# Swaps in a minibinder against a bacterial cupin

The target is a bacterial Cupin 2 conserved barrel domain-containing protein.

Target sequence: MAFEIRRVVTGHDDEGNAIVRQDEVMRSQERLPDYQAMTVWCTSELPVNNDESAFNNGEPGPKGQRVLLRIGELGPDAHSASVMHRTETLDYAVVLAGACDMELDNGEMIRGLKAGDVVIQRGTNHKWIVRGSAPVRFLFVLIDANPVRAGDRILGDDLANLHGKISPMPTPAQ

Starting minibinder: GENGSKMFAKETMENMAELARLFDRILELQDMGQVLIDAGKTGSKEYREIYNEFNEKLARFEEVKKMILSVLF

Predicted starting complex, target first:
């Protein structure tokens, strides 16, 4: 089911006084079955530019220096969204409501995450597993990062561990 | 071009289905290519055609994978 969040954005008037720029209700969208989410804000350069001339209502720009704020709600039937994946980001994940586990590689598990708990996810392969019958609500901050280097391996974007199952074909002989 | 794109649940499920079909075809092309590699025929027209399709499907696979991943965060 869709959920709503009040979003308050501050800014500056022509004289440089702090003002309320926007105060509005945002509504989530279904991203997958039983998974509702919204992108609340995104900046696309570091250091961040807070000048009024750069205002774009938090719309995402090009990958590389993005910081993305998302709120998501993962239900107990979100089977497609509860899938192993890895992204080229540093993620701050805060549980706002409900309970979940987090699976990493080789059966490594973080169990019993609940409201107020924080996970710092350093580009790791993972999936979220909802516990009980209530949805889990998260606050996510996603920060573009270089892909992880682990020995001779580069650990880039992956979904359902498919990357390692494809081998390059040798170039045709002349 | 795929940065900042929003995806709806229906579109994402369709992309997951496409990803599965692409994966199956990529593995099939690897197997077909391996037969020709074992036969010493990597210079054949047949091998070039398999190689070209493999790289085309792999490029689309990577594109579709990125679209799906944008929903997961």
């Amino acid at each position: 089911m869709a959920f709503e969040i009040r979003r308050v954005v501050t800014g500056h008037d022509d004289e440089g006084n702090a003002i309320v720029r926007q105060d509005e209700v945002m509504r989530s969208q279904e991203r997958l079955p039983d998974y509702q989410a919204m992108t609340v804000w995104c900046t696309s350069e570091l250091p961040v530019n807070n000048d009024e001339s750069a205002f774009n209502n938090g719309e995402p720009g090009p990958k590389g220096q993005r910081v993305l704020l998302r709120i998501g709600e993962l239900g107990p039937d979100a089977h497609s969204a509860s899938v192993m994946h890895r992204t080229e980001t540093l993620d701050y994940a805060v549980v706002l409501a409900g309970a979940c586990d987090m699976e990493l590689d080789n059966g490594e598990m973080i169990r019993g995450l609940k409201a107020g708990d924080v996970v710092i996810q350093r580009g790791t392969n993972h999936k979220w597993i909802v516990r009980g019958s209530a949805p889990v609500r998260f606050l996510f901050v996603l920060i573009d990062a270089n892909p992880v280097r682990a020995g001779d391996r580069i650990l880039g974007d992956d979904l359902a561990n498919l990357h390692g199952k494809i081998s390059p074909m040798p170039t045709p002989a002349q | 071009g795929e940065n900042g794109s929003k995806m709806f649940a229906k579109e994402t499920m369709e992309n997951m289905a496409e990803l599965a079909r692409l994966f199956d075809r990529i593995l099939e092309l690897q197997d077909m290519g391996q037969v020709l590699i074992d036969a010493g025929k990597t210079g054949s027209k047949e091998y070039r055609e398999i190689y070209n399709e493999f790289n085309e499907k792999l490029a689309r696979f990577e594109e579709v994978k990125k679209m799906i991943l944008s929903v997961l965060f």

All structures here are computer models, and the effects on binding are estimates that no experiment has checked.

## F8->T and K65->E

What happens when the starting binder takes F8->T in its opening loop and K65->E in helix 2?

Prediction: This design ranks higher and becomes the incumbent, the best so far, on which the next swaps are made. K65 lies against target L159 and hydrogen-bonds to the backbone of D157. E65 instead hydrogen-bonds to the L159 backbone and to target H163, which may outweigh the like charge of nearby target D158. F8 rests on target Q29, whereas T8 only grazes E30 and R31. Binder M7 also gains a backbone hydrogen bond to R31, while F73 loses one to target R70. Either swap could account for the gain.

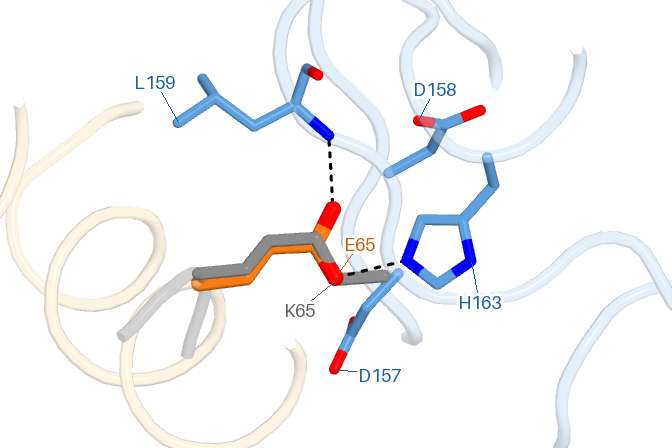
K65->E beside target D157, D158, L159 and H163, with the old side chain gray, the new one orange and target residues blue. The close-ups each come from a single predicted structure, whose polar contacts are dashed; a bond that most other predictions lack is treated as absent in the text.

## L19->K and E65->Q

How does the binder fare with L19->K in helix 1 and E65->Q in helix 2?

Prediction: It ranks far lower, and the model cannot place it reliably on the target. In the incumbent, L19 meets target L159, so lysine would bring a charge to a hydrophobic contact. Glutamine resembles E65 in shape but is neutral, and may pair less well with target H163. Neither explanation can be checked without a dependable structure.

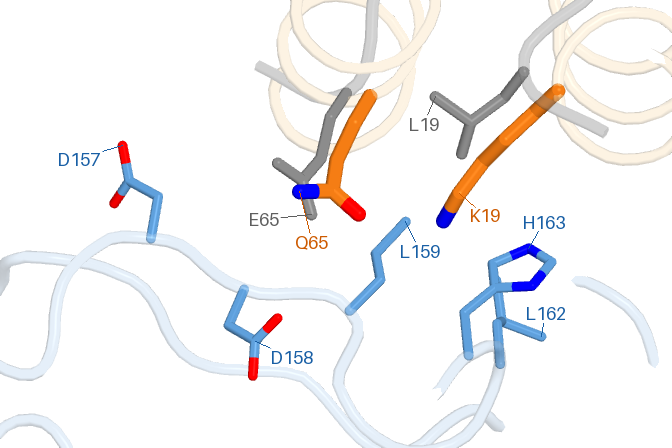
E65->Q and L19->K with target D157, D158, L159, L162 and H163.

## M13->E and Y51->W

What comes of M13->E in helix 1 together with Y51->W in helix 2?

Prediction: Predicted binding is essentially unchanged, so the incumbent stays. M13 touches target L32 and P33, and E13 keeps only P33. Y51 lies along the target's tail from M169 to P172. W51 covers much the same stretch and hydrogen-bonds to the backbone of M169 and P170. Aromatic rings generally sit well against proline and methionine, though a gain here could be masking a loss at position 13.

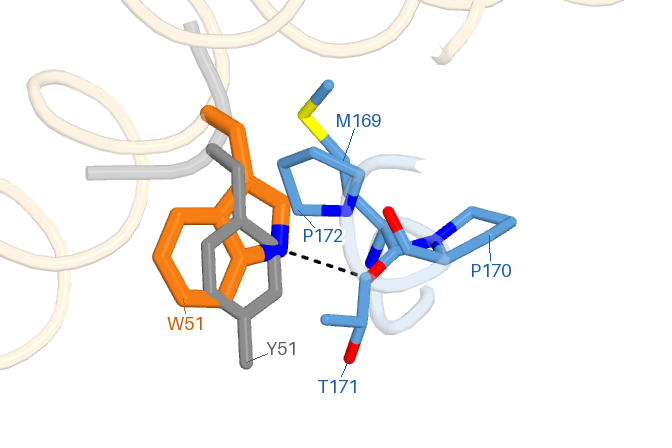
Y51->W alongside target M169, P170, T171 and P172.

## K66->H and F73->Y

Does the ranking move with K66->H in helix 2 and F73->Y at the binder's C-terminus?

Prediction: The design ranks about level with the incumbent and is not kept. Both K66 and H66 merely brush target D157. F73 sits among the target's aromatic Y35, W128, F138 and F140, with backbone hydrogen bonds to H85, H126 and W128. Y73 retains those bonds and still meets Y35 and F140, but trades side-chain contact with W128 and F138 for target R70 and G72. The pocket seems able to accommodate the added hydroxyl.

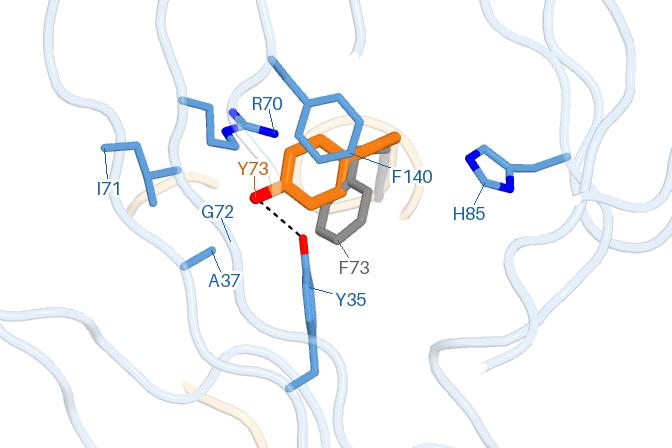
F73->Y among target Y35, A37, R70, I71, G72, H85 and F140.

## E2->H and L69->Y

What is the effect of E2->H near the N-terminus and L69->Y late in helix 2?

Prediction: The pair is expected to hurt and is set aside. E2 only skims target P60 and G61, and H2 finds no lasting partner. L69 nestles among target H85, T87, D157, D158 and L159. Y69 gives up H85 but adds hydrogen bonds to the backbone of R86 and D158. Farther away, binder M7, A9 and T12 lose their hydrogen bonds to target E30 and R31. The larger ring may nudge the binder out of register, though E2->H could contribute.

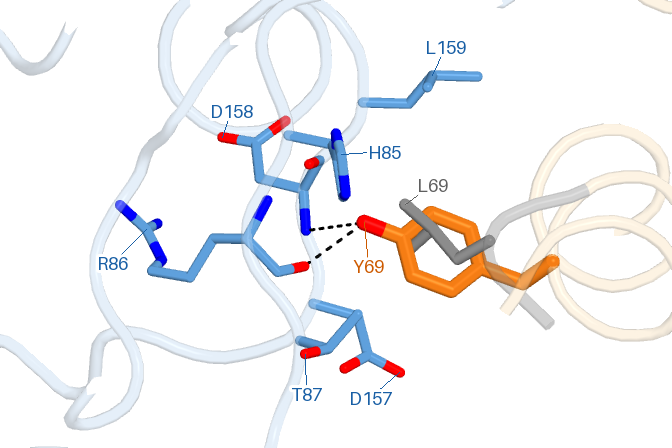
L69->Y with target H85, R86, T87, D157, D158 and L159.

## Y51->F and F73->Q

Where do Y51->F in helix 2 and F73->Q at the C-terminus leave the binder?

Prediction: Predicted binding is sharply reduced, and no trustworthy complex emerges. Y51->F removes just a hydroxyl from the ring lying along target M169 to P172. F73->Q is the bigger chemical change, putting a flexible polar amide where a ring meets target Y35, W128, F138 and F140. That makes it the likelier cause, although this design alone cannot separate the two.

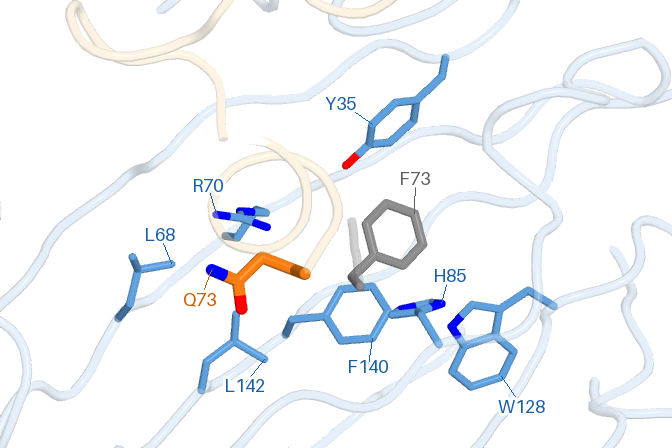
F73->Q overlaid on the earlier pose, with target Y35, L68, R70, H85, W128, F140 and L142.

## G43->R and Y51->F

What if Y51->F is paired with G43->R, in the loop between the binder's helices?

Prediction: The ranking hardly moves, and the incumbent remains. F51 keeps all of the tyrosine's contacts with target M169 to P172, so the hydroxyl looks dispensable. This points further toward F73->Q as the trouble in the previous design. Where G43 scarcely reaches target A173, R43 lies against A173 and Q174 and hydrogen-bonds to the Q174 backbone. These extra contacts at the target's very tip bring no evident benefit.

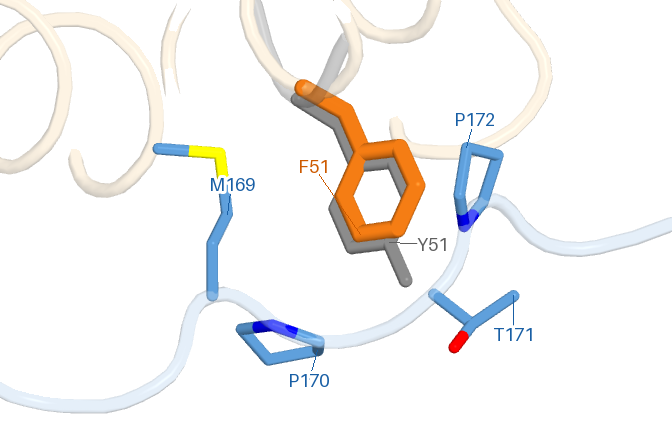
Y51->F next to target M169, P170, T171 and P172.

## Y51->V and L69->A

How do Y51->V and L69->A, both in helix 2, affect the design?

Prediction: They are predicted to weaken binding greatly, leaving the binder's position uncertain. Valine has much less surface than Y51 to lay along target M169 to P172. Alanine would leave mostly empty the space that L69 fills between target H85, T87 and D157 to L159. Lost packing at either site, or both, is a plausible cause.

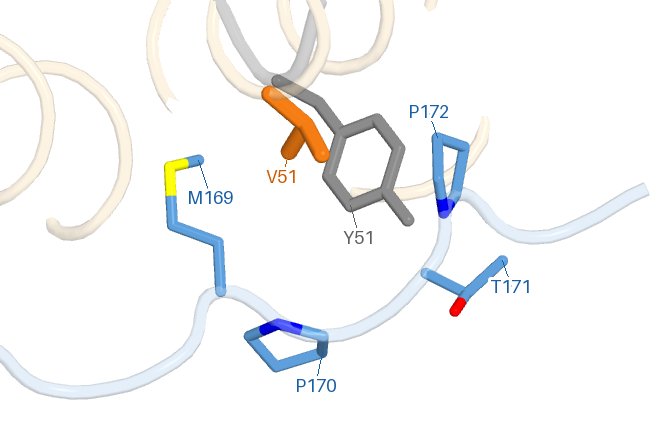
Y51->V superimposed on the earlier pose, beside target M169, P170, T171 and P172.

## Q30->P and T42->I

What follows from Q30->P in helix 1 and T42->I in the connecting loop?

Prediction: The design falls far below the incumbent, with no convincing placement on the target. Q30 touches target S167 and hydrogen-bonds to its backbone. Proline cannot donate that bond and tends to kink a helix when placed mid-way along it. T42 bonds to target A173 through its backbone, which isoleucine could in principle also do. Suspicion therefore falls mainly on the proline, though it is not tested alone.

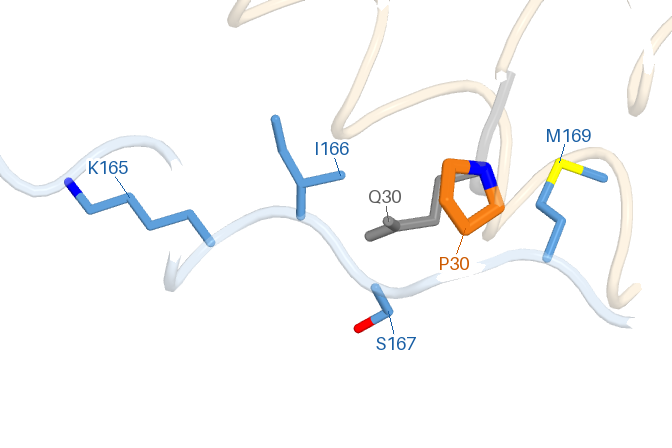
Q30->P laid onto the earlier pose, near target K165, I166, S167 and M169.

## G1->S and L72->R

What do G1->S and L72->R, at opposite ends of the binder, do?

Prediction: They are expected to hurt badly, and the binder shifts on the target. Neither G1 nor S1 makes a steady contact, which suggests that position 72 matters more. L72 tucks against target A81 and H85, with a backbone hydrogen bond to target R70. R72 abandons these for a salt bridge with target D158, and binder M7 and A9 lose their hold on E30 and R31. The leucine's niche probably suits a long, charged side chain poorly.

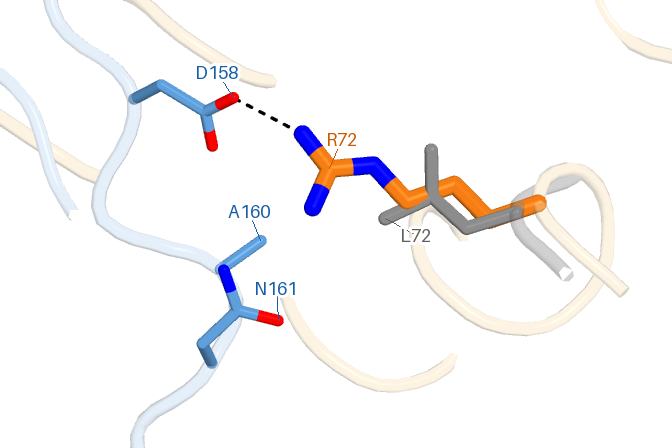
L72->R with target D158, A160 and N161, the old binder superimposed on the new pose.

## F61->W and F73->M

How does the design respond to F61->W in helix 2 and F73->M at the C-terminus?

Prediction: It ranks much lower, and the model settles on no reliable arrangement. F61 fits against target L162, H163 and I166, where tryptophan may be too bulky. Methionine keeps position 73 hydrophobic but replaces a rigid ring with a flexible chain beside target Y35, W128 and F140. Either change could be responsible.

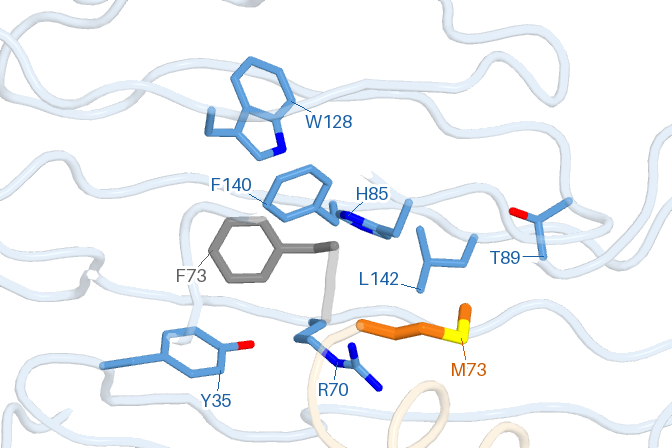
F73->M overlaid on the earlier pose, with target Y35, R70, H85, T89, W128, F140 and L142.

## Y51->N and E65->R

What is the result of Y51->N and E65->R, both on helix 2?

Prediction: Predicted binding drops steeply, with no dependable model of the complex. Small, polar asparagine would cover little of target M169 to P172, and like valine it lacks the ring shared by the tolerated residues at 51. Arginine reverses the charge of E65 and cannot accept its hydrogen bonds to target H163 and the L159 backbone. Positive charge alone is an unlikely explanation, since the starting design docks with lysine here.

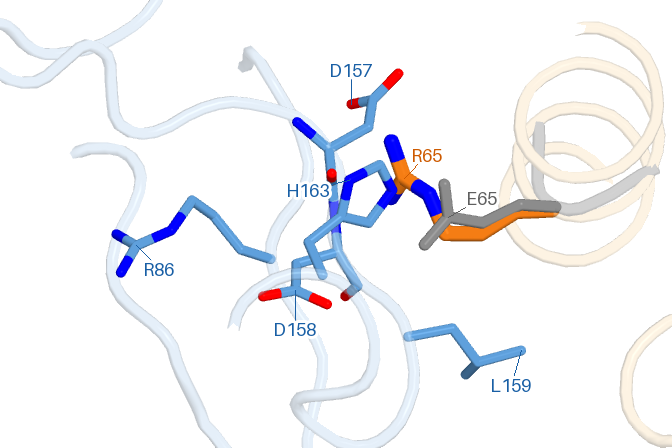
E65->R placed on the earlier pose, beside target R86, D157, D158, L159 and H163.

## L19->H and F73->P

What happens with L19->H in helix 1 and F73->P at the C-terminus?

Prediction: Predicted binding is improved, and this design becomes the incumbent with both swaps. H19 keeps the leucine's contact with target L159 and, unlike lysine, can readily stay neutral. P73 still meets target Y35, W128 and F140 and keeps backbone hydrogen bonds to H126 and W128, while losing F138 and the bond to H85. Binder M16 also picks up target S80.

The contacts do not readily explain the gain, and neither swap is isolated. Proline may steady the chain's end, where it has no helix to break. Rigid rings would then be the common thread among the tolerated F, Y and P, in contrast to flexible Q and M.

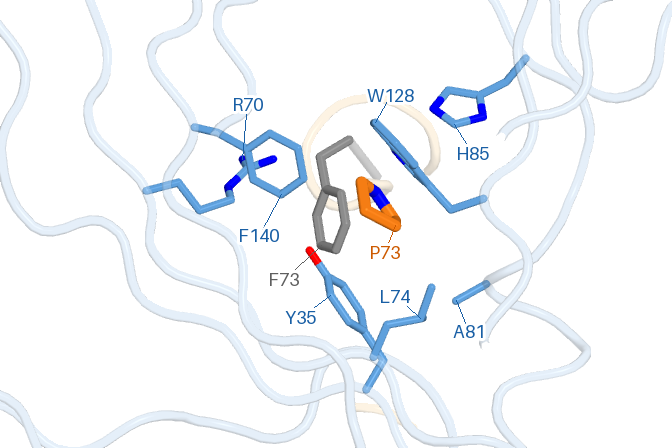
F73->P among target Y35, R70, L74, A81, H85, W128 and F140.

## T12->W and S70->E

How do T12->W in helix 1 and S70->E at the end of helix 2 compare with the incumbent?

Prediction: They leave the ranking about where it is and are not carried forward. T12 touches target L32 and hydrogen-bonds to the R31 backbone. W12 loses that bond and spreads over L32, P33 and A81, while binder M13 and M16 lose contact with L32. Binder E70 keeps the serine's backbone hydrogen bond to target R70 and adds a salt bridge to target R66. The gains and losses may simply cancel.

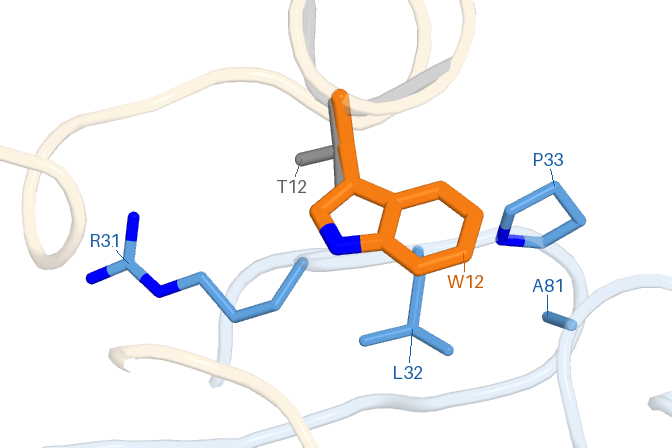
T12->W with target R31, L32, P33 and A81.

## Y51->W and F54->V

What comes of combining Y51->W with F54->V, one turn along helix 2?

Prediction: No clear change in binding is expected, and the incumbent holds. W51 again lies along target M169, T171 and P172, with a hydrogen bond to the P170 backbone. F54 touches target I166 and M169, whereas V54 reaches only M169, which binder Q30 now also contacts. A smaller hydrophobic residue seems acceptable at 54, at least beside tryptophan.

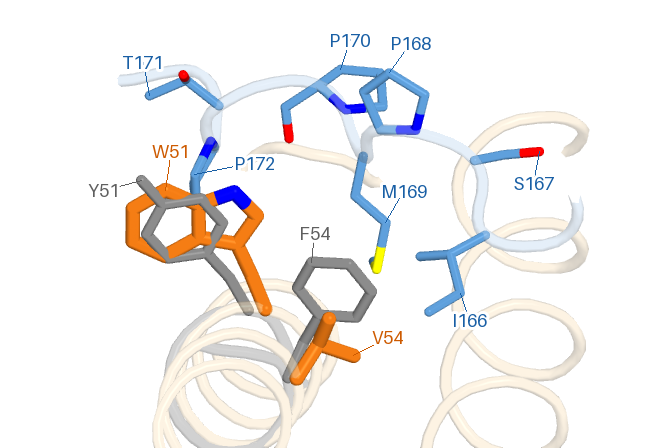
Y51->W and F54->V along target I166, S167, P168, M169, P170, T171 and P172.

## What this target wants from a binder

The best design overall carries F8->T, K65->E, L19->H and F73->P. It ranks higher than the start, and its interface is modeled with confidence.

Final sequence: GENGSKMTAKETMENMAEHARLFDRILELQDMGQVLIDAGKTGSKEYREIYNEFNEKLARFEEVEKMILSVLP

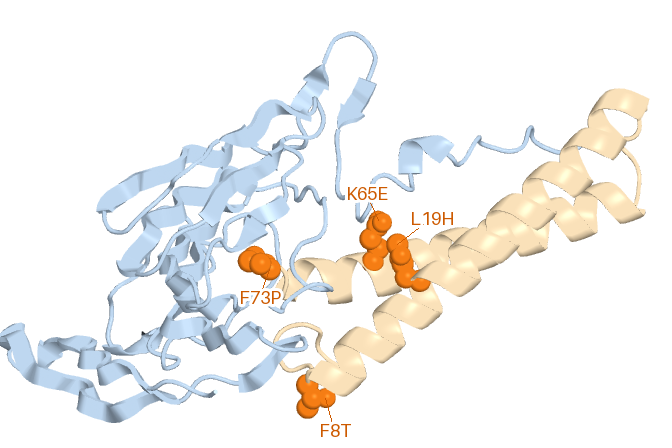
The whole final complex, with the target pale blue, the binder pale orange and side chains that differ from the start as orange spheres.

The predictions favor a binder whose C-terminal end fits snugly into the target. That means leucine at 69 and 72 near target H85, and a rigid ring at 73 against target Y35, W128 and F140, with proline in the top-ranked design. At the other end, binder M7, A9 and T12 hydrogen-bond to target E30 and R31, and designs that lose these bonds together rank lower.

Along the target's C-terminal stretch, the predictions favor glutamate at 65 for H163 and the L159 backbone, and histidine or leucine at 19 against L159. Binder F23, I26 and F61 provide hydrophobic cover around target L162 and I166. Position 51 appears to need an aromatic ring over target M169 to P172, whether Y, F or W.

The swaps to avoid are L72->R, Q30->P, a flexible side chain at 73, a small one at 51, and alanine or tyrosine at 69. L19->K, F61->W, and glutamine or arginine at 65 also appear only in designs that rank far lower. Every swap is made alongside another, so each of these preferences is an inference.